Researcher: The starting design is an antibody Fv: VH: DVQLQESGPSLVKPSQTLSLTCSVTGDSITNGAWSWIRKFPGNRLEYMGYVKYNGKAYYNPSLKSRISITRDTSKNQYYLDLNSVTTEDTATYYCANVFGRYWGQGTLVTVSA VL: DIVLTQSPATLSVTPGNSVSLSCRASQSVLYDLHWYQQKSHESPRLLIKYTSTRASGIPSRFRGRGRGTRFRLSINSVETEDFGMYFCQQQYGRIATFGGGTKLEIK

Its target is a tetratricopeptide repeat protein from Streptomyces: MEAARALTRAEDDLRAARDGIEEPARTFFFGEASLAHETACTLRDLHDQKGAISQFRRSVRTRGAAFKRTHAVTLSYLGATQISAGNVEEACATWSQAVDAMEEGIYSGRARQGVMQMRNLLTPYRRRGIPAAVELETRAARYLRTVD

Co-folded model of the target and the binder:
């Protein structure tokens, strides 16, 4: 009886954390992805880079394919966190995926800001001639030329 | 899933205006940048122009005095108008997004008396 | 006015062999060079973007390389479905331009 009440309470807590989501499993995965994204932003702001990266990856894994704009924003934040952690090659791979999604997807103000942040953070690596950074700069310039 | 489809006349007389519509489904056209491309007999491709996310259009200089690309966001459509056509404008016309991911099926337009 | 010159105009190959297609730009386009395939009665299909990045769903036998003014598309072990037209395209300028195309045909 006590164990059943504890399980019921835990289920209610999970349901409350998803407040307003009573839709199909697809809607559930969007809610989990959004919670992971916001958790990652909090951990990043608390300077827990490993925790932030873990939660951004969870958001990427659980986000539905139909949410390409939100997916691109999460990937952009993941790349920025990876570069801050010193993981330059991983950050470039993540940002390449973000730009892929932006080029397949549709304009978003947050996506545009993410591209601008990416260019800023990549500047020292582009100047060193790192090929992935040079390629991303070319893509970023084209994207911004198209949206601005 | 974004899809594009061209529509309009298949035959246009010289000196008239060629007008085509691209219908976009799967997202709002205000969230994209959209182009017109044509393929001449002999397999030569020409990029005609595009309309940006903010609604501004940019045109191939060789067409600038004759071309207009516009959109109607309430219908989720964008348009090509090519004035004063000649037989040299006979081509298959494609709509596509600027990044080349999505293309319409193409529509052949013949300019003939 | 960035002119792209493709060579050869026609390339005959037996399935299973490998080929390489060239695209030369009249001025540097950095990495802003893309490759499209167009089969008969189909729309163009993006194969390679930004010199060397395969588009989604493109088999790994398609590989691009180059920078600046000289670019190549390689097709390793050509399959019967690969025959058709291949175009390079630049978008370094405000308005894109295409090369004249290379026809890949069965030998």
């Amino acid at each position: 009886m006590e164990a059943a009440r504890a399980l019921t309470r835990a289920e209610d807590d999970l349901r409350a954390a998803r407040d307003g989501i009573e839709e199909p499993a697809r809607t559930f995965f969007f809610g989990e992805a959004s919670l992971a994204h916001e958790t990652a932003c909090t951990l990043r702001d608390l300077h827990d880079q490993k925790g932030a990266i873990s939660q951004f990856r969870r958001s990427v894994r659980t986000r539905g394919a139909a949410f390409k704009r939100t997916h691109a924003v999460t990937l952009s934040y993941l790349g920025a966190t990876q570069i801050s952690a010193g993981n330059v090659e991983e950050a470039c791979a993540t940002w390449s995926q973000a730009v892929d999604a932006m080029e397949e997807g549709i304009y978003s103000g947050r996506a545009r800001q993410g591209v601008m942040q990416m260019r800023n953070l990549l500047t020292p690596y582009r100047r060193r001639g790192i090929p992935a950074a040079v390629e991303l700069e070319t893509r970023a310039a084209r994207y911004l030329r198209t949206v601005d | 899933d974004v899809q594009l489809q061209e529509s309009g006349p298949s035959l246009v007389k010289p000196s008239q205006t060629l007008s085509l519509t691209c219908s976009v489904t799967g997202d709002s056209i205000t969230n994209g940048a959209w182009s017109w491309i044509r393929k001449f007999p002999g397999n030569r491709l020409e990029y005609m122009g595009y309309v940006k996310y903010n609604g501004k259009a940019y045109y191939n200089p060789s067409l600038k005095s004759r071309i207009s690309i516009t959109r109607d966001t309430s219908k989720n459509q964008y348009y090509l108008d090519l004035n004063s056509v000649t037989t040299e404008d006979t081509a298959t016309y494609y709509c596509a997004n600027v990044f080349g991911r999505y293309w319409g099926q193409g529509t052949l337009v013949t300019v003939s008396a | 006015d960035i002119v792209l010159t493709q060579s050869p105009a026609t390339l005959s190959v037996t399935p299973g062999n490998s080929v390489s297609l060239s695209c030369r730009a009249s001025q540097s386009v950095l990495y802003d060079l893309h490759w499209y395939q167009q089969k008969s009665h189909e729309s163009p299909r993006l194969l390679i973007k930004y010199t060397s990045t395969r588009a989604s769903g493109i088999p790994s036998r398609f590989r691009g390389r180059g920078r600046g003014t000289r670019f190549r598309l390689s097709i390793n072990s050509v399959e019967t479905e690969d025959f058709g037209m291949y175009f390079c395209q630049q978008q370094y300028g405000r308005i894109a331009t295409f090369g004249g195309g290379t026809k890949l045909e069965i030998k």

How does it sit?

Modeller: All structures and binding effects here are computed, not measured. Numbering is sequential along each chain; binder residues carry VH or VL, and the rest are the target's. VH F99 in CDR-H3 lies against the helical residues E103, R142, Y143 and T146. CDR-H1 meets the loop around Y107, CDR-H2 covers T146 to D148, and VL supplies salt bridges and hydrogen bonds to the charged helices.

Researcher: Does VH Y102F with VL Y31G/S52P damage binding?

Modeller: It does; predicted binding suffers badly. In the parent, the best design so far, VH Y102 hydrogen-bonds to the E104 backbone, VL Y31 rests against V134 and T138, and VL S52 grazes E135. The variant cannot be placed reliably. A missing hydroxyl, a missing ring or a proline-constrained loop could each be responsible.

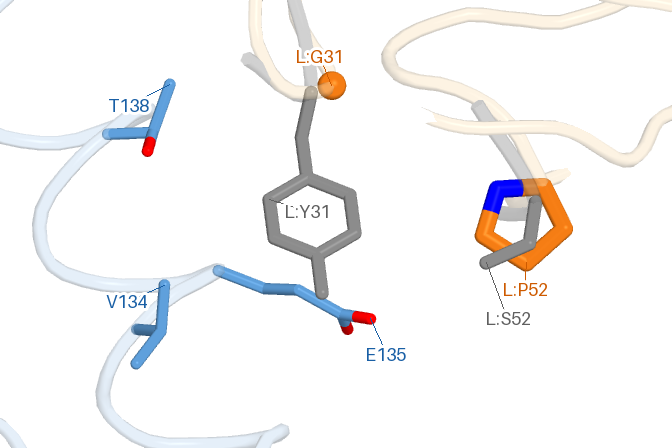
VL Y31G/S52P near V134, E135 and T138, with old side chains gray, new ones orange and target residues blue. Each close-up shows one of several predicted models, with close polar atoms joined by dashes; the text counts only contacts that most of the models share.

Researcher: Does VH N31L with VL Y92W hurt or help?

Modeller: It hurts predicted binding. VH N31 contacts I106 and bonds backbone to backbone with Y107, while VL Y92 only brushes R145. Both replacements are larger and less polar, but the new binding geometry is too uncertain to show a cause.

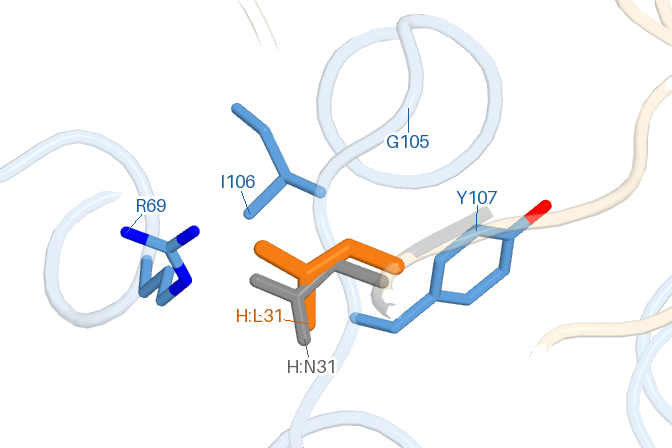
VH N31L beside R69, G105, I106 and Y107.

Researcher: Is VH D27V/V98Q/R101K tolerated without loss of affinity?

Modeller: No, predicted affinity falls sharply. In the parent, VH D27 touches I106, the VH V98 backbone bonds to R142, and VH R101 forms a salt bridge with E104. No dependable arrangement emerges afterwards. Lysine keeps the charge but changes its geometry, and glutamine might disturb CDR-H3, though no substitution can be singled out.

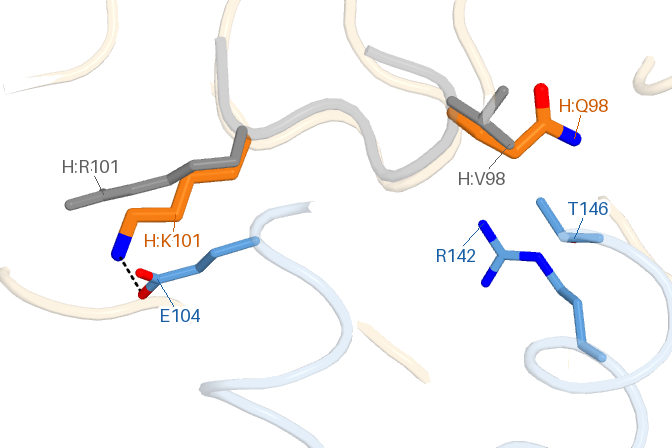
VH V98Q/R101K with E104, R142 and T146.

Researcher: Assess whether VH Y53V damages binding.

Modeller: It doesn't; modelled binding improves, and this becomes the parent. The CDR-H2 tyrosine lies against Y107, T146 and V147. Valine keeps Y107 and V147 and adds a main-chain hydrogen bond with V147, although VL Y31 loses V134. Closer backbone pairing with the target's end plausibly explains the gain.

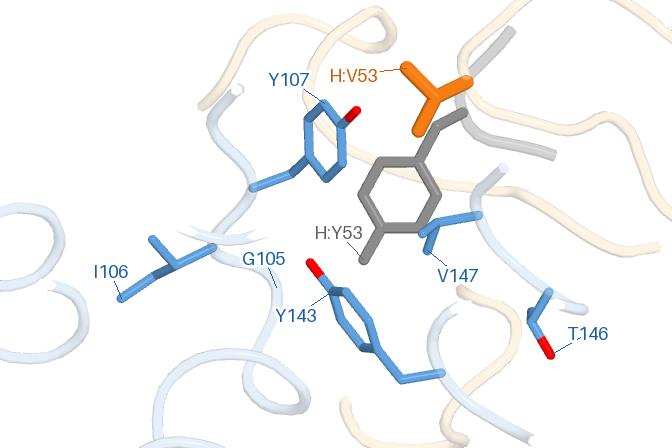
VH Y53V among Y107, Y143, T146 and V147.

Researcher: Say whether VH N31D/W34L/V53Y hurts or helps.

Modeller: It hurts, by the prediction. VH D31 firms up a light contact with Y107. The restored tyrosine meets R112, V147 and D148 without valine's backbone bond, and VH K52 loses its bond to the R145 backbone. That fits the previous step, but VH W34L, with no persistent target contact before or after, could also unsettle the domain.

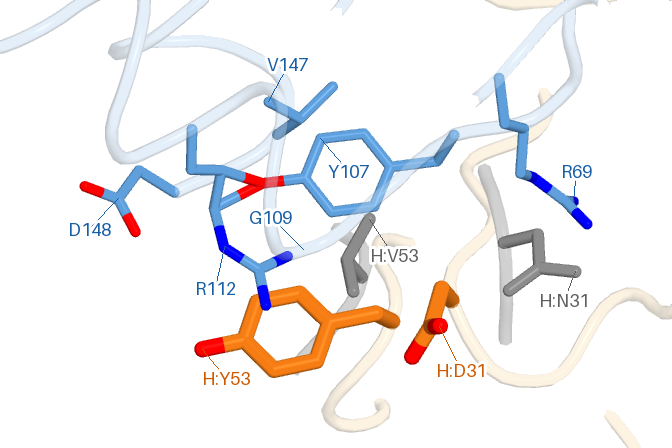
VH N31D/V53Y with R69, Y107, R112, V147 and D148.

Researcher: Is VH N54S tolerated?

Modeller: Yes, with predicted affinity about unchanged, so the parent stays. The CDR-H2 asparagine skims V147 and D148, and serine skims only V147. There seems little to lose by shortening it.

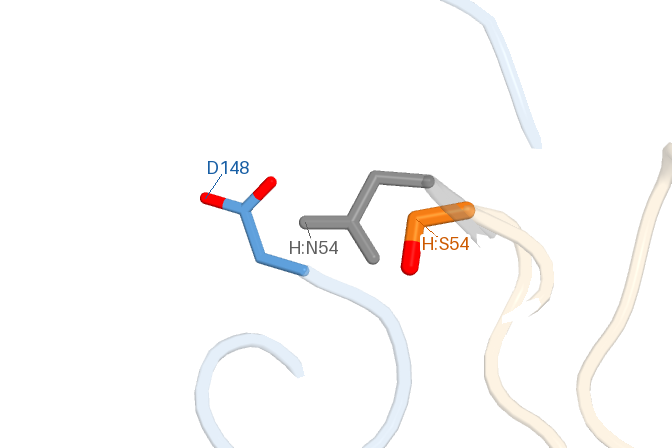
VH N54S beside D148.

Researcher: Does VH V53R damage binding?

Modeller: It doesn't; computed binding is stable, and valine stays. Arginine also contacts Y107 and V147, with its backbone bond going to T146 instead. Small size therefore seems unnecessary: what valine and arginine share, and tyrosine lacks, is backbone pairing.

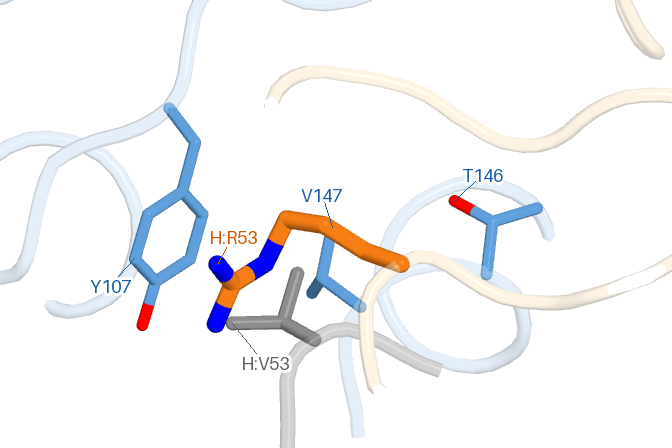
VH V53R with Y107, T146 and V147.

Researcher: Does VH N97Q/Y102E with VL D32W help or hurt?

Modeller: It hurts predicted binding severely, leaving no trustworthy placement. In the parent, VL D32 forms salt bridges with R142 and R145, VH Y102 bonds to the E104 backbone, and VH N97 grazes E103. Tryptophan removes a complementary charge, and glutamate may be repelled by E104. Either could contribute.

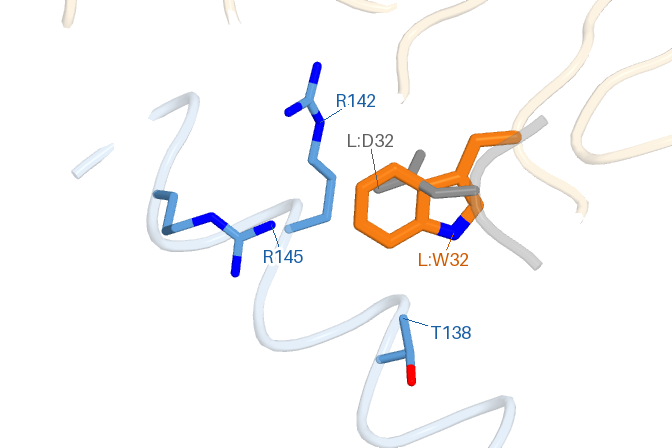
VL D32W with T138, R142 and R145.

Researcher: Is VH R101F with VL L30K tolerated without loss of affinity?

Modeller: Yes, expected affinity is much the same, and the parent is kept. VH R101 leans on E104, whereas phenylalanine reaches E103 too. Either residue at VL 30 only brushes T138. Elsewhere, VL K49 gains a salt bridge with E104 while VL D32 loses one with R145, perhaps an even trade.

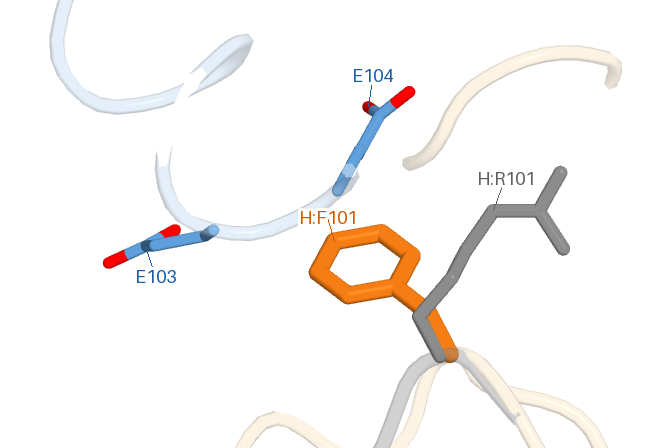
VH R101F beside E103 and E104.

Researcher: Assess whether VH N31D alone damages binding.

Modeller: It doesn't; predicted binding holds steady, and the substitution is not carried forward. This parent's asparagine makes only glancing contacts. Aspartate forms a salt bridge with R69, touches I106 and pairs with the Y107 backbone. The contacts don't explain why this brings no gain.

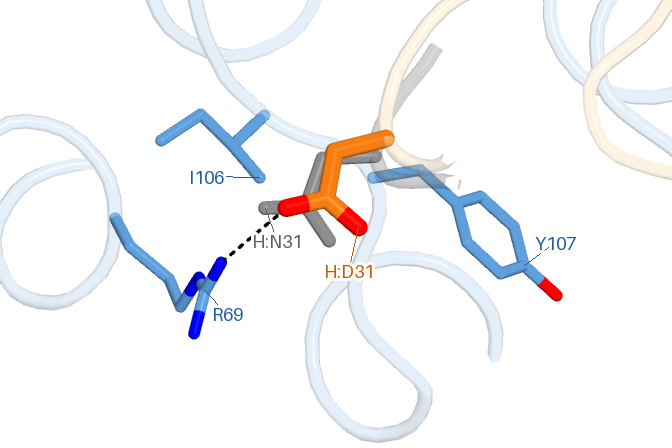
VH N31D with R69, I106 and Y107.

Researcher: Say whether VH A33F with VL K49L hurts or helps.

Modeller: It hurts modelled binding greatly, and the variant's position is unresolved. VH A33 sits against T146, where a ring may not fit. VL K49, a framework residue, forms salt bridges with D100 and E103. Leucine would relieve its like-charge proximity to R139 but forfeit those bridges. Crowding and charge loss cannot be separated here.

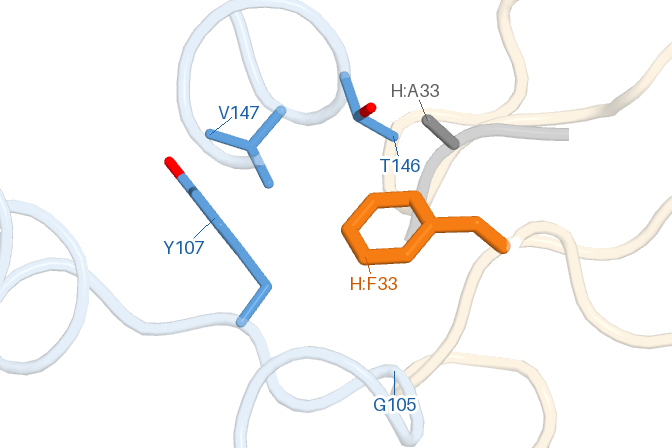
VH A33F among G105, Y107, T146 and V147.

Researcher: Is VH G32Q with VL R94K tolerated?

Modeller: Yes, and predicted affinity even improves greatly, making this the parent. In CDR-H1, glutamine reaches G105 where glycine has no lasting contact. Neither residue at VL 94 engages the target steadily. VH N31 settles against Y107, and VH V53 and VH N54 gain backbone bonds with T146 and V147 respectively, while VH V98 loses its bond to R142. Glutamine may help seat both loops, but the credit belongs to the pair.

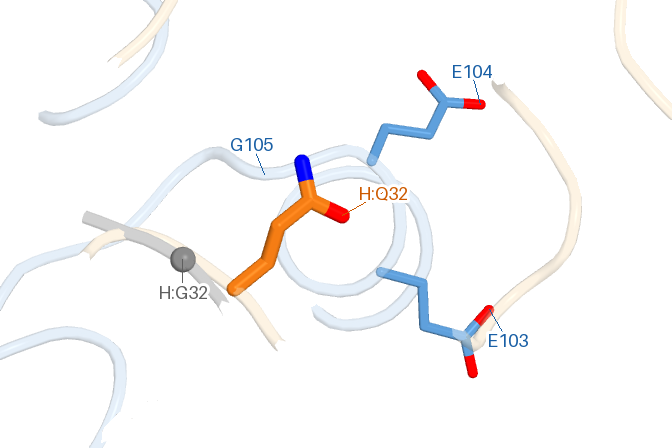
VH G32Q beside E103, E104 and G105.

Researcher: Does VH N54S with VL A55L/Q91A damage binding?

Modeller: It doesn't; computed binding improves, and all three join the parent. VH S54 keeps the backbone pairing with V147, adds a hydrogen bond to that backbone and contacts D148. In CDR-L3, VL A91 gives up glutamine's hydrogen bond to R142 but still lies against it and keeps its own backbone bond to R145. VL 55 makes no steady contact either way, and VH Y102 loses its E104 bond. Serine was neutral earlier, so any benefit from it probably depends on the other changes.

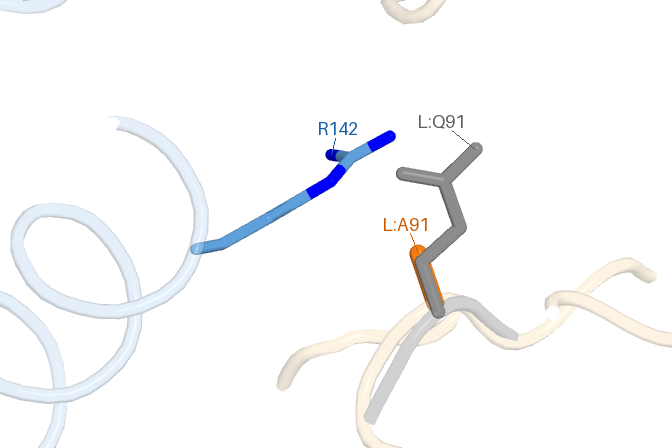
VL Q91A beside R142.

Researcher: Does VH A33P with VL Y31F/Y92E hurt or help?

Modeller: It hurts predicted binding, so the parent stands. VH P33 adds V147 to its T146 contact, VL F31 adds V134 to E135, and VL E92 grazes R145 but no longer T138. VH F99 also reaches V147, and VH Y102 regains its E104 bond. However, VH S54 loses its hydrogen bonds to V147 as VH V53 switches its pairing from T146 to V147. That shift may outweigh the added contacts.

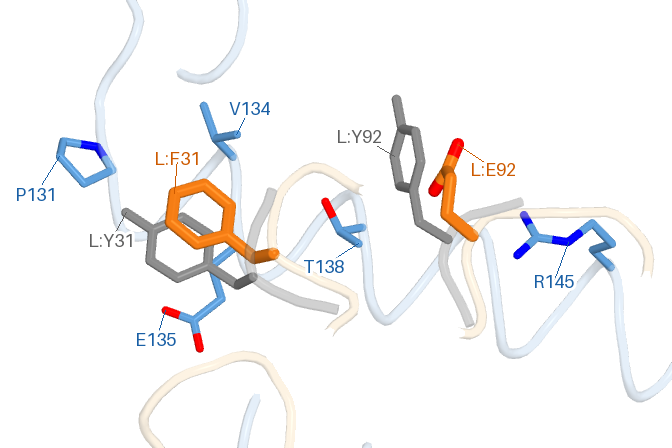
VL Y31F/Y92E with P131, V134, E135, T138 and R145.

Researcher: Which design is best overall?

Modeller: The one with VH G32Q/Y53V/N54S and VL A55L/Q91A/R94K, predicted to bind far better than the start, with a confidently modelled interface: VH: DVQLQESGPSLVKPSQTLSLTCSVTGDSITNQAWSWIRKFPGNRLEYMGYVKVSGKAYYNPSLKSRISITRDTSKNQYYLDLNSVTTEDTATYYCANVFGRYWGQGTLVTVSA VL: DIVLTQSPATLSVTPGNSVSLSCRASQSVLYDLHWYQQKSHESPRLLIKYTSTRLSGIPSRFRGRGRGTRFRLSINSVETEDFGMYFCQQAYGKIATFGGGTKLEIK

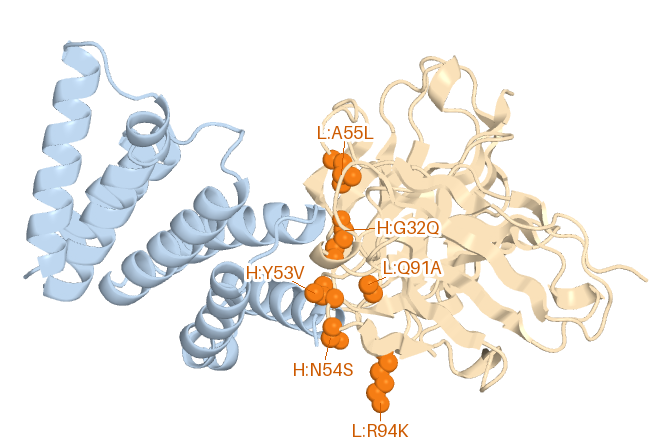
The whole final complex, with the target pale blue, the binder pale orange and side chains that differ from the start as orange spheres.

Researcher: What does this target want from a binder?

Modeller: The predictions favor CDR-H2 hydrogen-bonding to the backbone from R145 to D148, with lysine at VH 52, valine or arginine rather than tyrosine at VH 53, and a small polar residue at VH 54. They favor VH Q32 against G105, at least alongside VL K94. The aromatics VH F99 and VL Y50, never varied, sit against E103 and R142, flanked by complementary charges: VL K49 for D100 and E103, and VL D32 for R142.

They disfavor combinations that replace those charges with hydrophobic residues, put phenylalanine or proline at VH 33, or remove the tyrosines at VH 102 and VL 31, though none of these substitutions is isolated. Extra contacts alone do not ensure better predicted binding.